# Designing a minibinder for Selaginella acid phosphatase

The target is an acid phosphatase from Selaginella moellendorffii.

Target sequence: MTVDQFCGIFQRNAEAANLAKGWTVPKDCIDYIGDYMTKGLYGGDVWGATLQSTKFARLFPTNPGTWIFQVDQTLLSNVPYYATRQFGALPRNSTDFDLWVQQGKAVAIKSSLDFYNELLCANWRIVLISDRSEKQREATERNLRAAGYSGWTKLILD

Starting minibinder: MSKLEKFLKELKEKYNIYGAIVRFNGYKIEIYAVVPNAKELTEEQEKATRKFFKLAKKIYKEELKQ

Predicted starting complex, target first:
């Protein structure tokens, strides 16, 4: 079994929730997972998910409603933070994540931004709900606008 | 029926909320919810949606077993 075969099997089992509690990305798979996250495949998976979401949104053409998004890894990419944690080989660190949030440097996930704008054009109201703390409101709103998002009705923080 | 499936059913039947979890790999979860035909969310719908997001993340992290 090659390293690439092993890492592909690991990724499939992680996605199927077949791994033991407390798992981390194996050291031999850091580059494999990093390539998935940075070299187009993650973006393609998001694009595929937005196609399914678009089909659902089109069930309500004349009286849409409210679409509610999470922020992290849904609208904003935290890939640069994950790179400092070896894409999951190191445990999460909430203090370092909070510092990343304050920098306001997350970029939009392009397919999500396109879908977000389609919803606005179709007269959906958009509410954002996040586990980010209320103390991080200014940085989060600044980052969302810098990434190209606007027009949300409400941003609900923790 | 799992705890999450029961809660998704309650969201739909009681609050008119359609929740979805999209997962791309084992440590990333995209979560959204939809309230069709609503001009504004009620306070109860906001609370239910936040509870859904927290529950989904908690269960998913706690169910990463093998």
């Amino acid at each position: 079994m090659t390293v690439d075969q092993f890492c592909g099997i690991f990724q499939r089992n992680a996605e199927a929730a077949n791994l033991a509690k407390g798992w981390t990305v194996p050291k031999d798979c850091i580059d494999y997972i990093g390539d998935y996250m940075t070299k187009g495949l993650y973006g393609g998976d998001v694009w595929g998910a937005t196609l399914q979401s678009t089909k659902f949104a089109r069930l309500f053409p004349t009286n849409p409603g409210t679409w509610i998004f999470q922020v992290d890894q849904t609208l904003l990419s935290n890939v640069p933070y994950y790179a400092t944690r070896q894409f999951g080989a190191l445990p999460r660190n909430s203090t370092d994540f909070d510092l990343w949030v304050q920098q306001g440097k997350a970029v939009a996930i392009k397919s999500s931004l396109d879908f977000y704008n389609e919803l606005l054009c179709a007269n959906w109201r958009i509410v954002l709900i996040s586990d980010r703390s209320e103390k991080q409101r200014e940085a989060t709103e600044r980052n969302l606008r810098a990434a190209g998002y606007s027009g949300w009705t409400k941003l609900i923080l923790d | 029926m799992s705890k999450l499936e029961k809660f998704l059913k309650e969201l739909k039947e009681k609050y008119n909320i359609y929740g979805a979890i999209v997962r791309f790999n084992g440590y990333k979860i995209e979560i959204y919810a939809v309230v069709p035909n609503a001009k504004e969310l009620t306070e109860e719908q906001e609370k239910a949606t936040r509870k859904f997001f927290k529950l989904a993340k908690k269960i998913y992290k706690e169910e990463l077993k093998q």

Every structure and effect described here is a model's prediction, untested by experiment.

## The second strand and its flanking loops

What does A33E do in the binder's second strand?

Result: Predicted binding is much weaker than for the starting design, which remains the current lead. Binder Ala33 forms a backbone hydrogen bond with target Ile68 and rests against it. With glutamate, no reliable complex emerges. A larger, charged side chain probably fits poorly beside this hydrophobic residue.

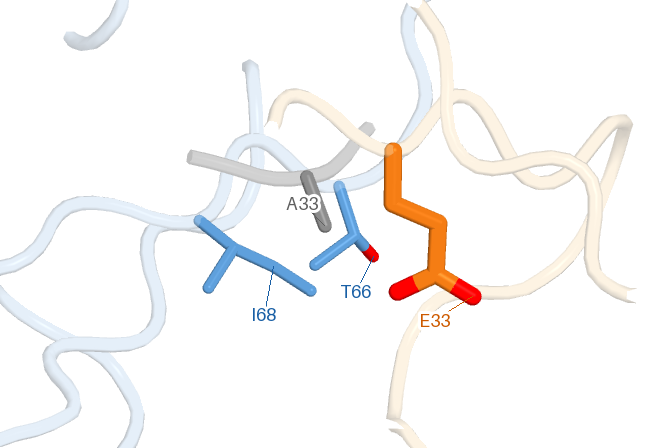
A33E, with the old side chain in gray, the new one in orange, and target Thr66 and Ile68 in blue. The close-ups each come from a single predicted structure, whose polar contacts are dashed; the text follows the consensus of the predictions, so the two can differ.

How does K28G, in the loop before that strand, affect binding?

Result: This design is predicted to bind much more tightly and becomes the current lead. Binder Lys28 only grazes target Tyr42, Gln73 and Tyr82, and glycine just brushes Gln73. Elsewhere, the backbone of binder Ile31 gains a hydrogen bond to target Thr74, while binder Arg50 and Lys57 settle against target Ile129 and Gln70, respectively. Glycine may let the loop turn in a way that seats the binder better.

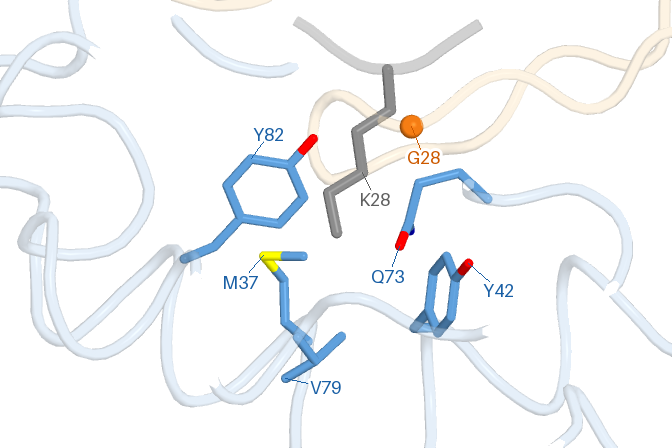
K28G near target Tyr42, Gln73 and Tyr82.

What happens with K39Y, in the loop after the strand?

Result: Predicted binding is far weaker. Binder Lys39 hydrogen-bonds to target Arg125 through its backbone, whereas the tyrosine design cannot be placed with confidence. Tyrosine has the same backbone groups, so that contact does not explain the loss.

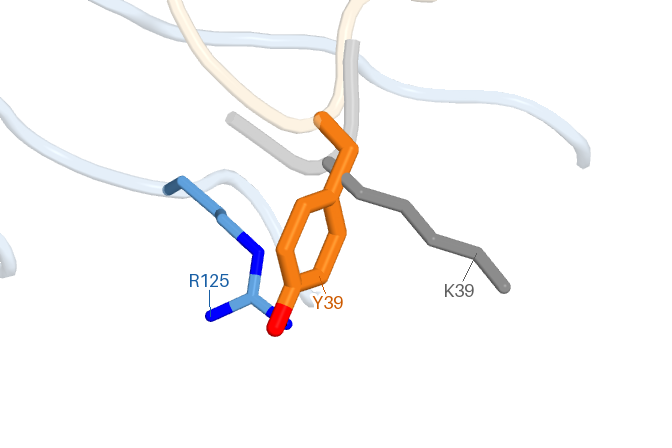
K39Y beside target Arg125.

How does the strand respond to A33K?

Result: The design is predicted to bind much more weakly. Alanine's fit against target Ile68 again gives way to an uncertain binding arrangement. Since both charges fare badly, the side chain's bulk is a likely part of the problem.

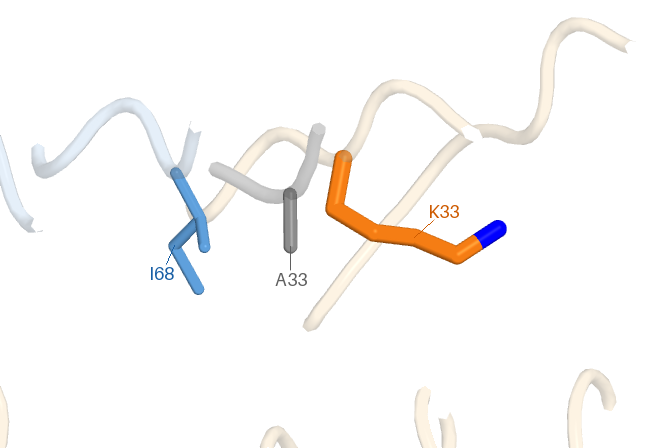
A33K beside target Ile68.

## The second helix and the neighboring strand

What follows from F53N and E62Q, both in the binder's second helix?

Result: Predicted binding is weaker than for the current lead. Binder Phe53 lies against target Ile68, Phe69, Gln70 and Ile129. Asparagine hydrogen-bonds to Gln70 and still touches Ile129, but gives up Ile68 and Phe69. Binder position 62 makes no lasting contact in either form, so lost hydrophobic packing is a plausible cause, though the substitutions are not separated.

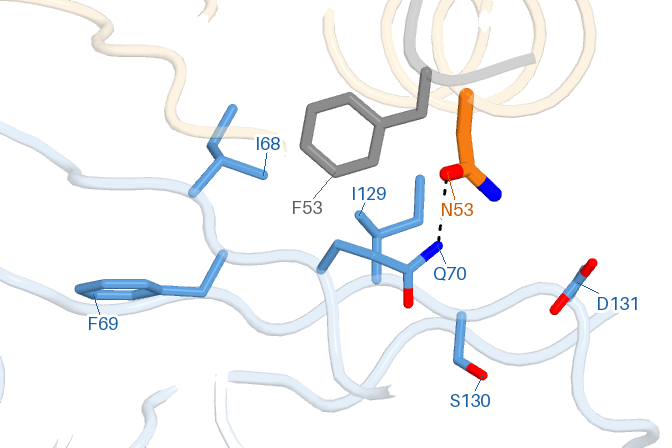
F53N among target Ile68, Phe69, Gln70 and Ile129.

How do E46D and E62R fare in the same helix?

Result: This pair is predicted to bind more weakly. Binder Glu46 forms a salt bridge with target Lys154 and leans on Ile156; the shorter aspartate hardly reaches either. Binder Arg62 only skims target Lys21. Reach may matter as much as charge at position 46, although either substitution could contribute.

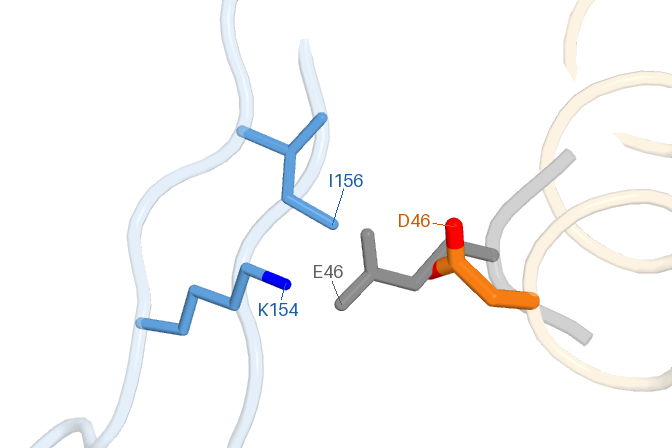
E46D with target Lys154 and Ile156.

What about A33V in the strand with F53Q in the helix?

Result: Predicted binding is weaker. Binder Val33 keeps alanine's backbone bond and packing with target Ile68. Binder Gln53 trades the ring's largely hydrophobic contacts for a hydrogen bond to target Asp131. The binder also shifts, and its Thr49 leaves target Ile129. Extra bulk at 33, the missing ring at 53, or both could be responsible.

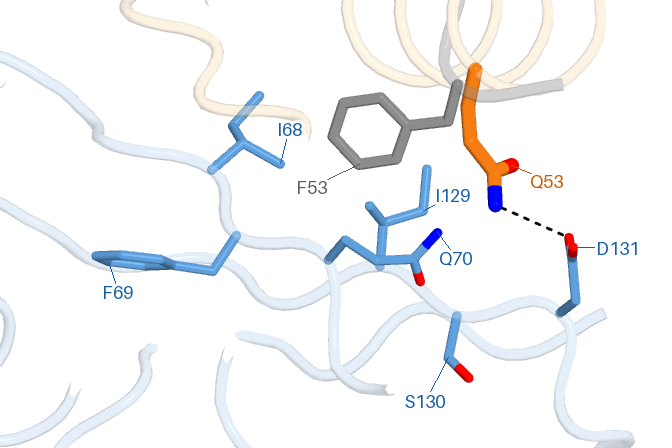
F53Q near target Ile68, Phe69, Gln70, Ile129 and Asp131.

What is the effect of A33Y with Q66N, at the binder's C-terminus?

Result: The design is predicted to bind far more weakly. Binder Tyr33 retains the contacts with target Ile68, while binder position 66 loses a faint touch on target Arg92 and Asn93. Along the strand, hydrogen bonds from binder Ile31 to target Thr74 and from binder Tyr32 to target Ser53 disappear. This suggests that a large residue at 33 disturbs the strand, though Q66N may play a part.

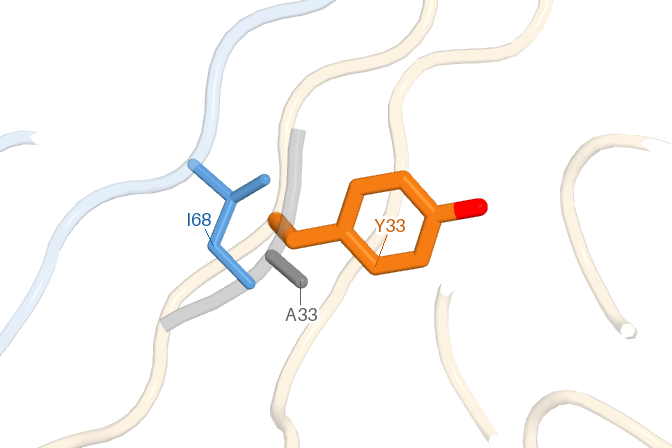
A33Y next to target Ile68.

## The loops at either end of the strand

What do N25P in the loop and Y32K in the strand do together?

Result: Predicted binding is stronger, and both join K28G in the current lead. Binder Asn25 touches target Gln11 and Tyr36 and hydrogen-bonds to Asp45. Proline gives up that bond but extends its packing to target Glu15 and Ile33. Binder Lys32 keeps tyrosine's hydrogen bond to target Ser53 and its contact with Phe69, while leaving Trp67. Proline may stiffen the loop in a useful shape, but the gain belongs to the pair.

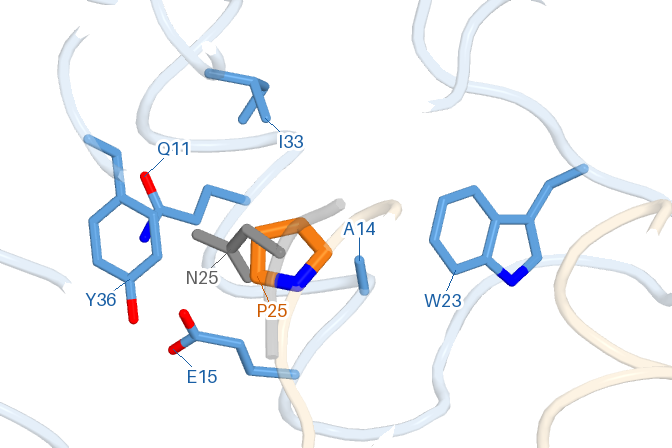
N25P near target Gln11, Glu15, Ile33 and Tyr36, with the old binder laid onto the new pose.

How does the binder respond to the loop substitutions F24E and A38K?

Result: It is predicted to bind much more weakly. In the current lead, binder Phe24 nestles against target Tyr42 and Val46, and the backbone of binder Ala38 hydrogen-bonds to target Thr66. The new design has no dependable placement. Charge on a hydrophobic patch and crowding near the paired backbones are both possible causes.

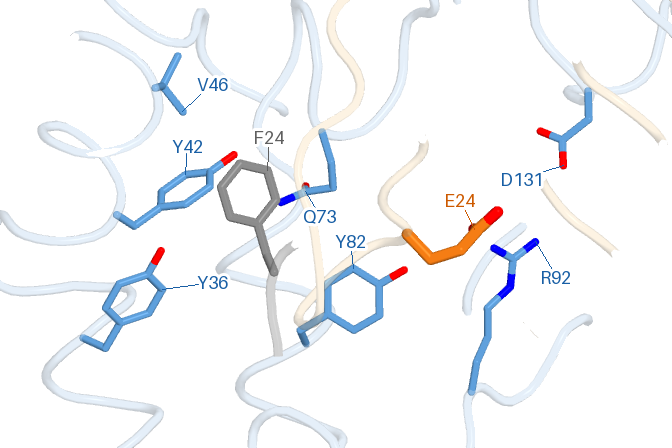
F24E near target Tyr42, Val46 and Gln73, with the variant laid onto the earlier design's pose.

What comes of N37Q in the loop with E63M, late in the second helix?

Result: Predicted binding is far weaker. Binder Asn37 only brushes the target loop around Pro64, while binder Glu63 lies against target Trp23 and bonds to it through the backbone. The new complex is too uncertain to show which substitution matters.

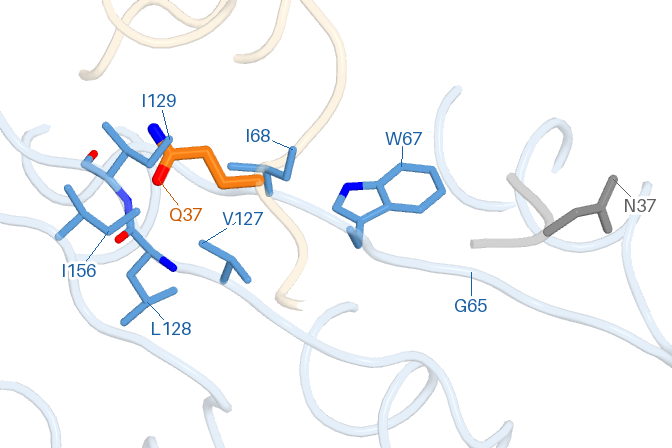
N37Q with target Gly65, Trp67 and Ile68, the variant superimposed on the earlier design's pose.

## The helix face over target Ile129 and Ile156

What changes with the neighboring substitutions T49V and R50K?

Result: The design is predicted to bind more tightly, so the current lead takes on both. Binder Val49 covers target Ile68 and Ile129 as threonine does, but with a methyl group replacing the hydroxyl, which probably suits these nonpolar partners. Binder Lys50 keeps arginine's contact with target Ile156 and drops Ile129. Target Gln70 also gains hydrogen bonds from binder Lys57 and the backbone of binder Ile29. Neither substitution can be credited alone.

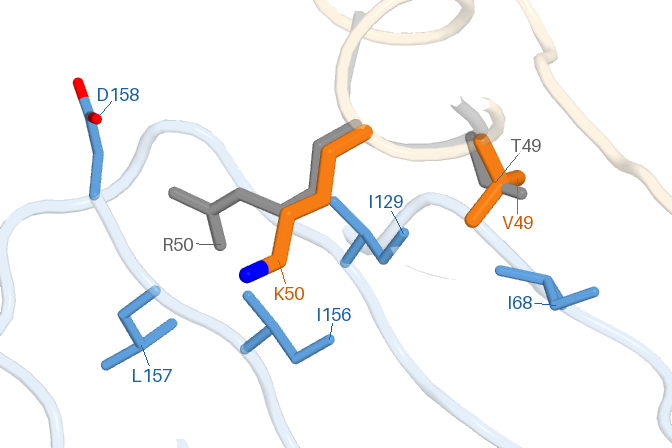
T49V and R50K with target Ile68, Ile129 and Ile156.

## The hairpin and its surroundings

What happens when the loops receive Y27G and K39P?

Result: Predicted binding is much weaker. Binder Tyr27, in the hairpin loop between the strands, lies among target Tyr82, Arg85 and Phe87 and hydrogen-bonds to the target backbone from Leu90 to Arg92. Glycine holds none of these contacts. Binder Pro39 makes a backbone hydrogen bond to target Thr66, which lysine only grazes. Losing the tyrosine is a likely cost, though proline may add its own.

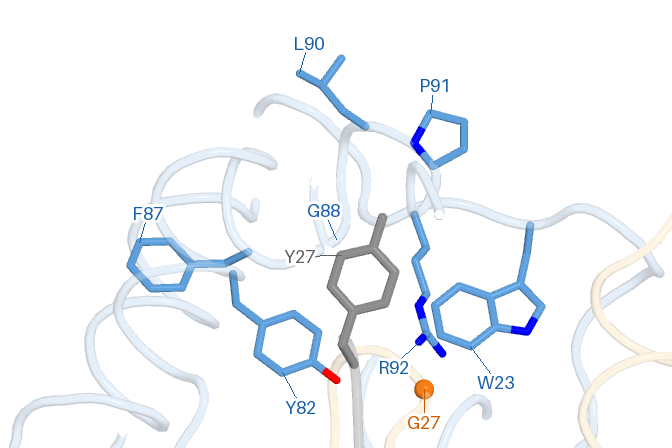
Y27G near target Tyr82, Phe87, Leu90, Pro91 and Arg92.

How does E30Q in the second strand fare alongside K39P?

Result: This design is predicted to bind far more weakly. Binder Gln30 touches target Thr74 just as glutamate does, and position 39 stays at the fringe of the interface. The backbone hydrogen bonds from binder Ile29 to target Gln70 and from binder Ile31 to target Thr74 are lost. Contacts at the substituted positions do not explain so large a drop.

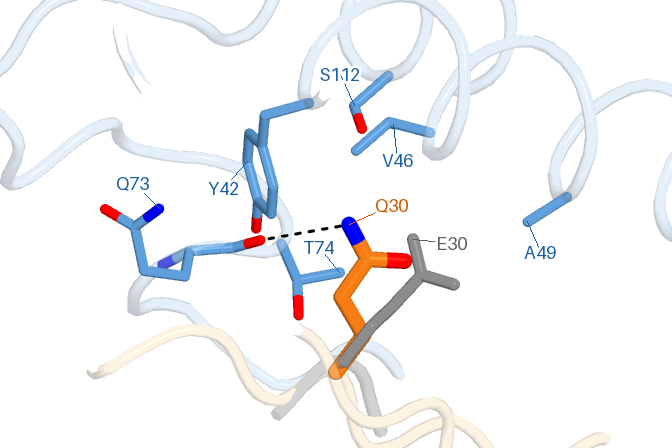
E30Q with target Tyr42, Val46, Gln73 and Thr74.

What does pairing K32L with K39R do?

Result: Predicted binding becomes much weaker. Binder Leu32 meets target Trp67 but forfeits lysine's hydrogen bond to Ser53 and its packing with Phe69 and Thr74. Binder Arg39 gains hydrogen bonding to target Asn123 and Arg125, yet brings its positive charge close to that of Arg125. The lost polar contact, the repulsion, or both may outweigh the gains.

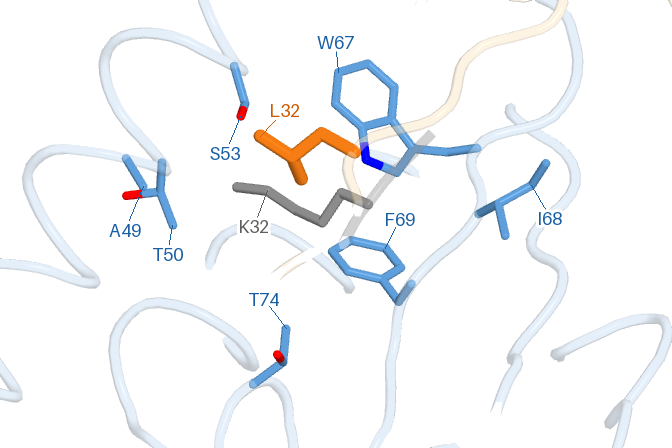
K32L among target Ser53, Trp67, Phe69 and Thr74.

Where do F24V in the hairpin loop and E63V in the helix leave the design?

Result: It is predicted to bind much more weakly. Binder Val24 still touches target Tyr42 and Val46 and adds Asp45. Binder Val63 rests on target Trp23 without glutamate's backbone bonds to Gly22 and Trp23. The binder shifts, and its Pro25 leaves target Gln11 and Ile33. Valine may fill the ring's space poorly at 24, or distort the helix end at 63.

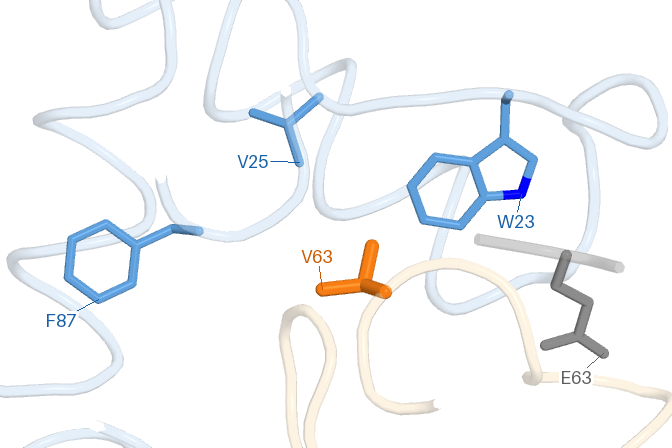
E63V near target Trp23, Val25 and Phe87, with the old binder laid onto the new pose.

What is the outcome of Y27Q with F53Y?

Result: Predicted binding is weaker. Binder Gln27 touches target Met37 in place of tyrosine's broad contact between Tyr82 and Arg92. Binder Tyr53 hydrogen-bonds to the backbone of target Asp131 but loses Ile68 and Phe69, and binder Ile31 loses its backbone pairing with target Gln70. As with asparagine and glutamine, a polar group at 53 may draw the side chain off its hydrophobic partners, though each comes with another substitution.

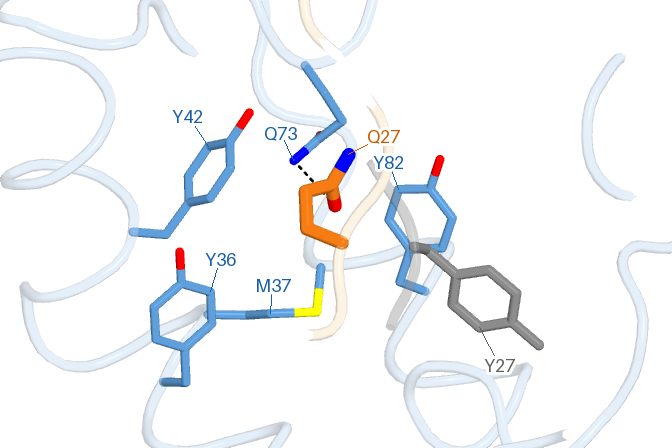
Y27Q near target Met37, Tyr42 and Tyr82, with the old binder superimposed on the new pose.

What does F24E do on its own?

Result: The design is predicted to bind far more weakly than the current lead. Binder Glu24 keeps contact with target Tyr42 and hydrogen-bonds to Gln73, but loses Val46. Binder Ile29 and Lys57 also lose their hydrogen bonds to target Gln70. F24E is thus costly even without A38K, probably because this patch prefers a large nonpolar side chain.

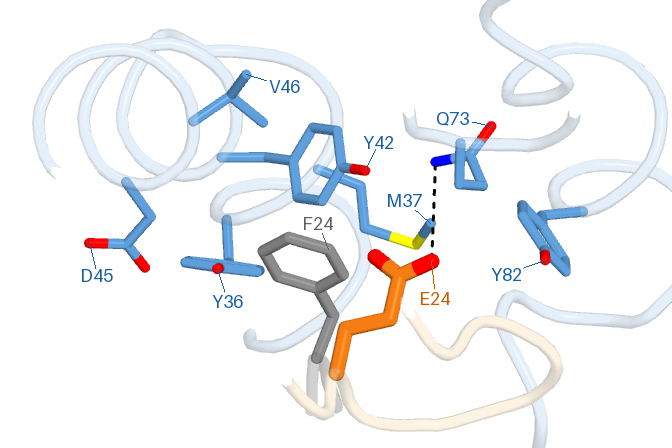
F24E with target Tyr42, Asp45, Val46 and Gln73.

## The whole interface

The best design carries N25P, K28G, Y32K, T49V and R50K, and is predicted to bind much more tightly than the starting minibinder.

Final sequence: MSKLEKFLKELKEKYNIYGAIVRFPGYGIEIKAVVPNAKELTEEQEKAVKKFFKLAKKIYKEELKQ

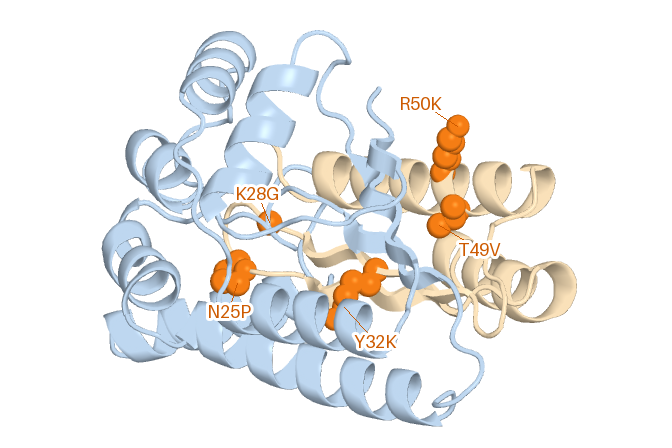
The final complex, with the target in pale blue, the binder in pale orange, and the side chains that differ from the start as orange spheres.

The predictions favor a binder strand whose residues 31, 33 and 35 pair with the backbone of target Gln70, Ile68 and Thr66. Binder position 33 does best with a small alanine, and position 32 with a side chain that can hydrogen-bond to target Ser53.

In the hairpin loop, they favor glycine at 28, the only gain traced to a single substitution, and two aromatic rings: binder Phe24 against target Tyr42 and Val46, and binder Tyr27 along target Tyr82 to Arg92. Binder Pro25 adds packing, though its benefit is seen only together with Lys32.

On the helix, the preferred pattern is nonpolar Val49 and Phe53 over target Ile68 and Ile129. Around them, binder Glu46, Lys54 and Lys57 form salt bridges with target Lys154, Asp158 and Asp131, respectively, while the backbone of binder Glu63 meets target Gly22 and Trp23.

The predictions argue most clearly against long, charged side chains at binder position 33, glutamate at 24 and tyrosine at 39. Paired substitutions also suggest avoiding other bulky residues at 33, polar groups at 53, a shorter acid at 46, and replacement of binder Tyr27, Lys39 or Glu63.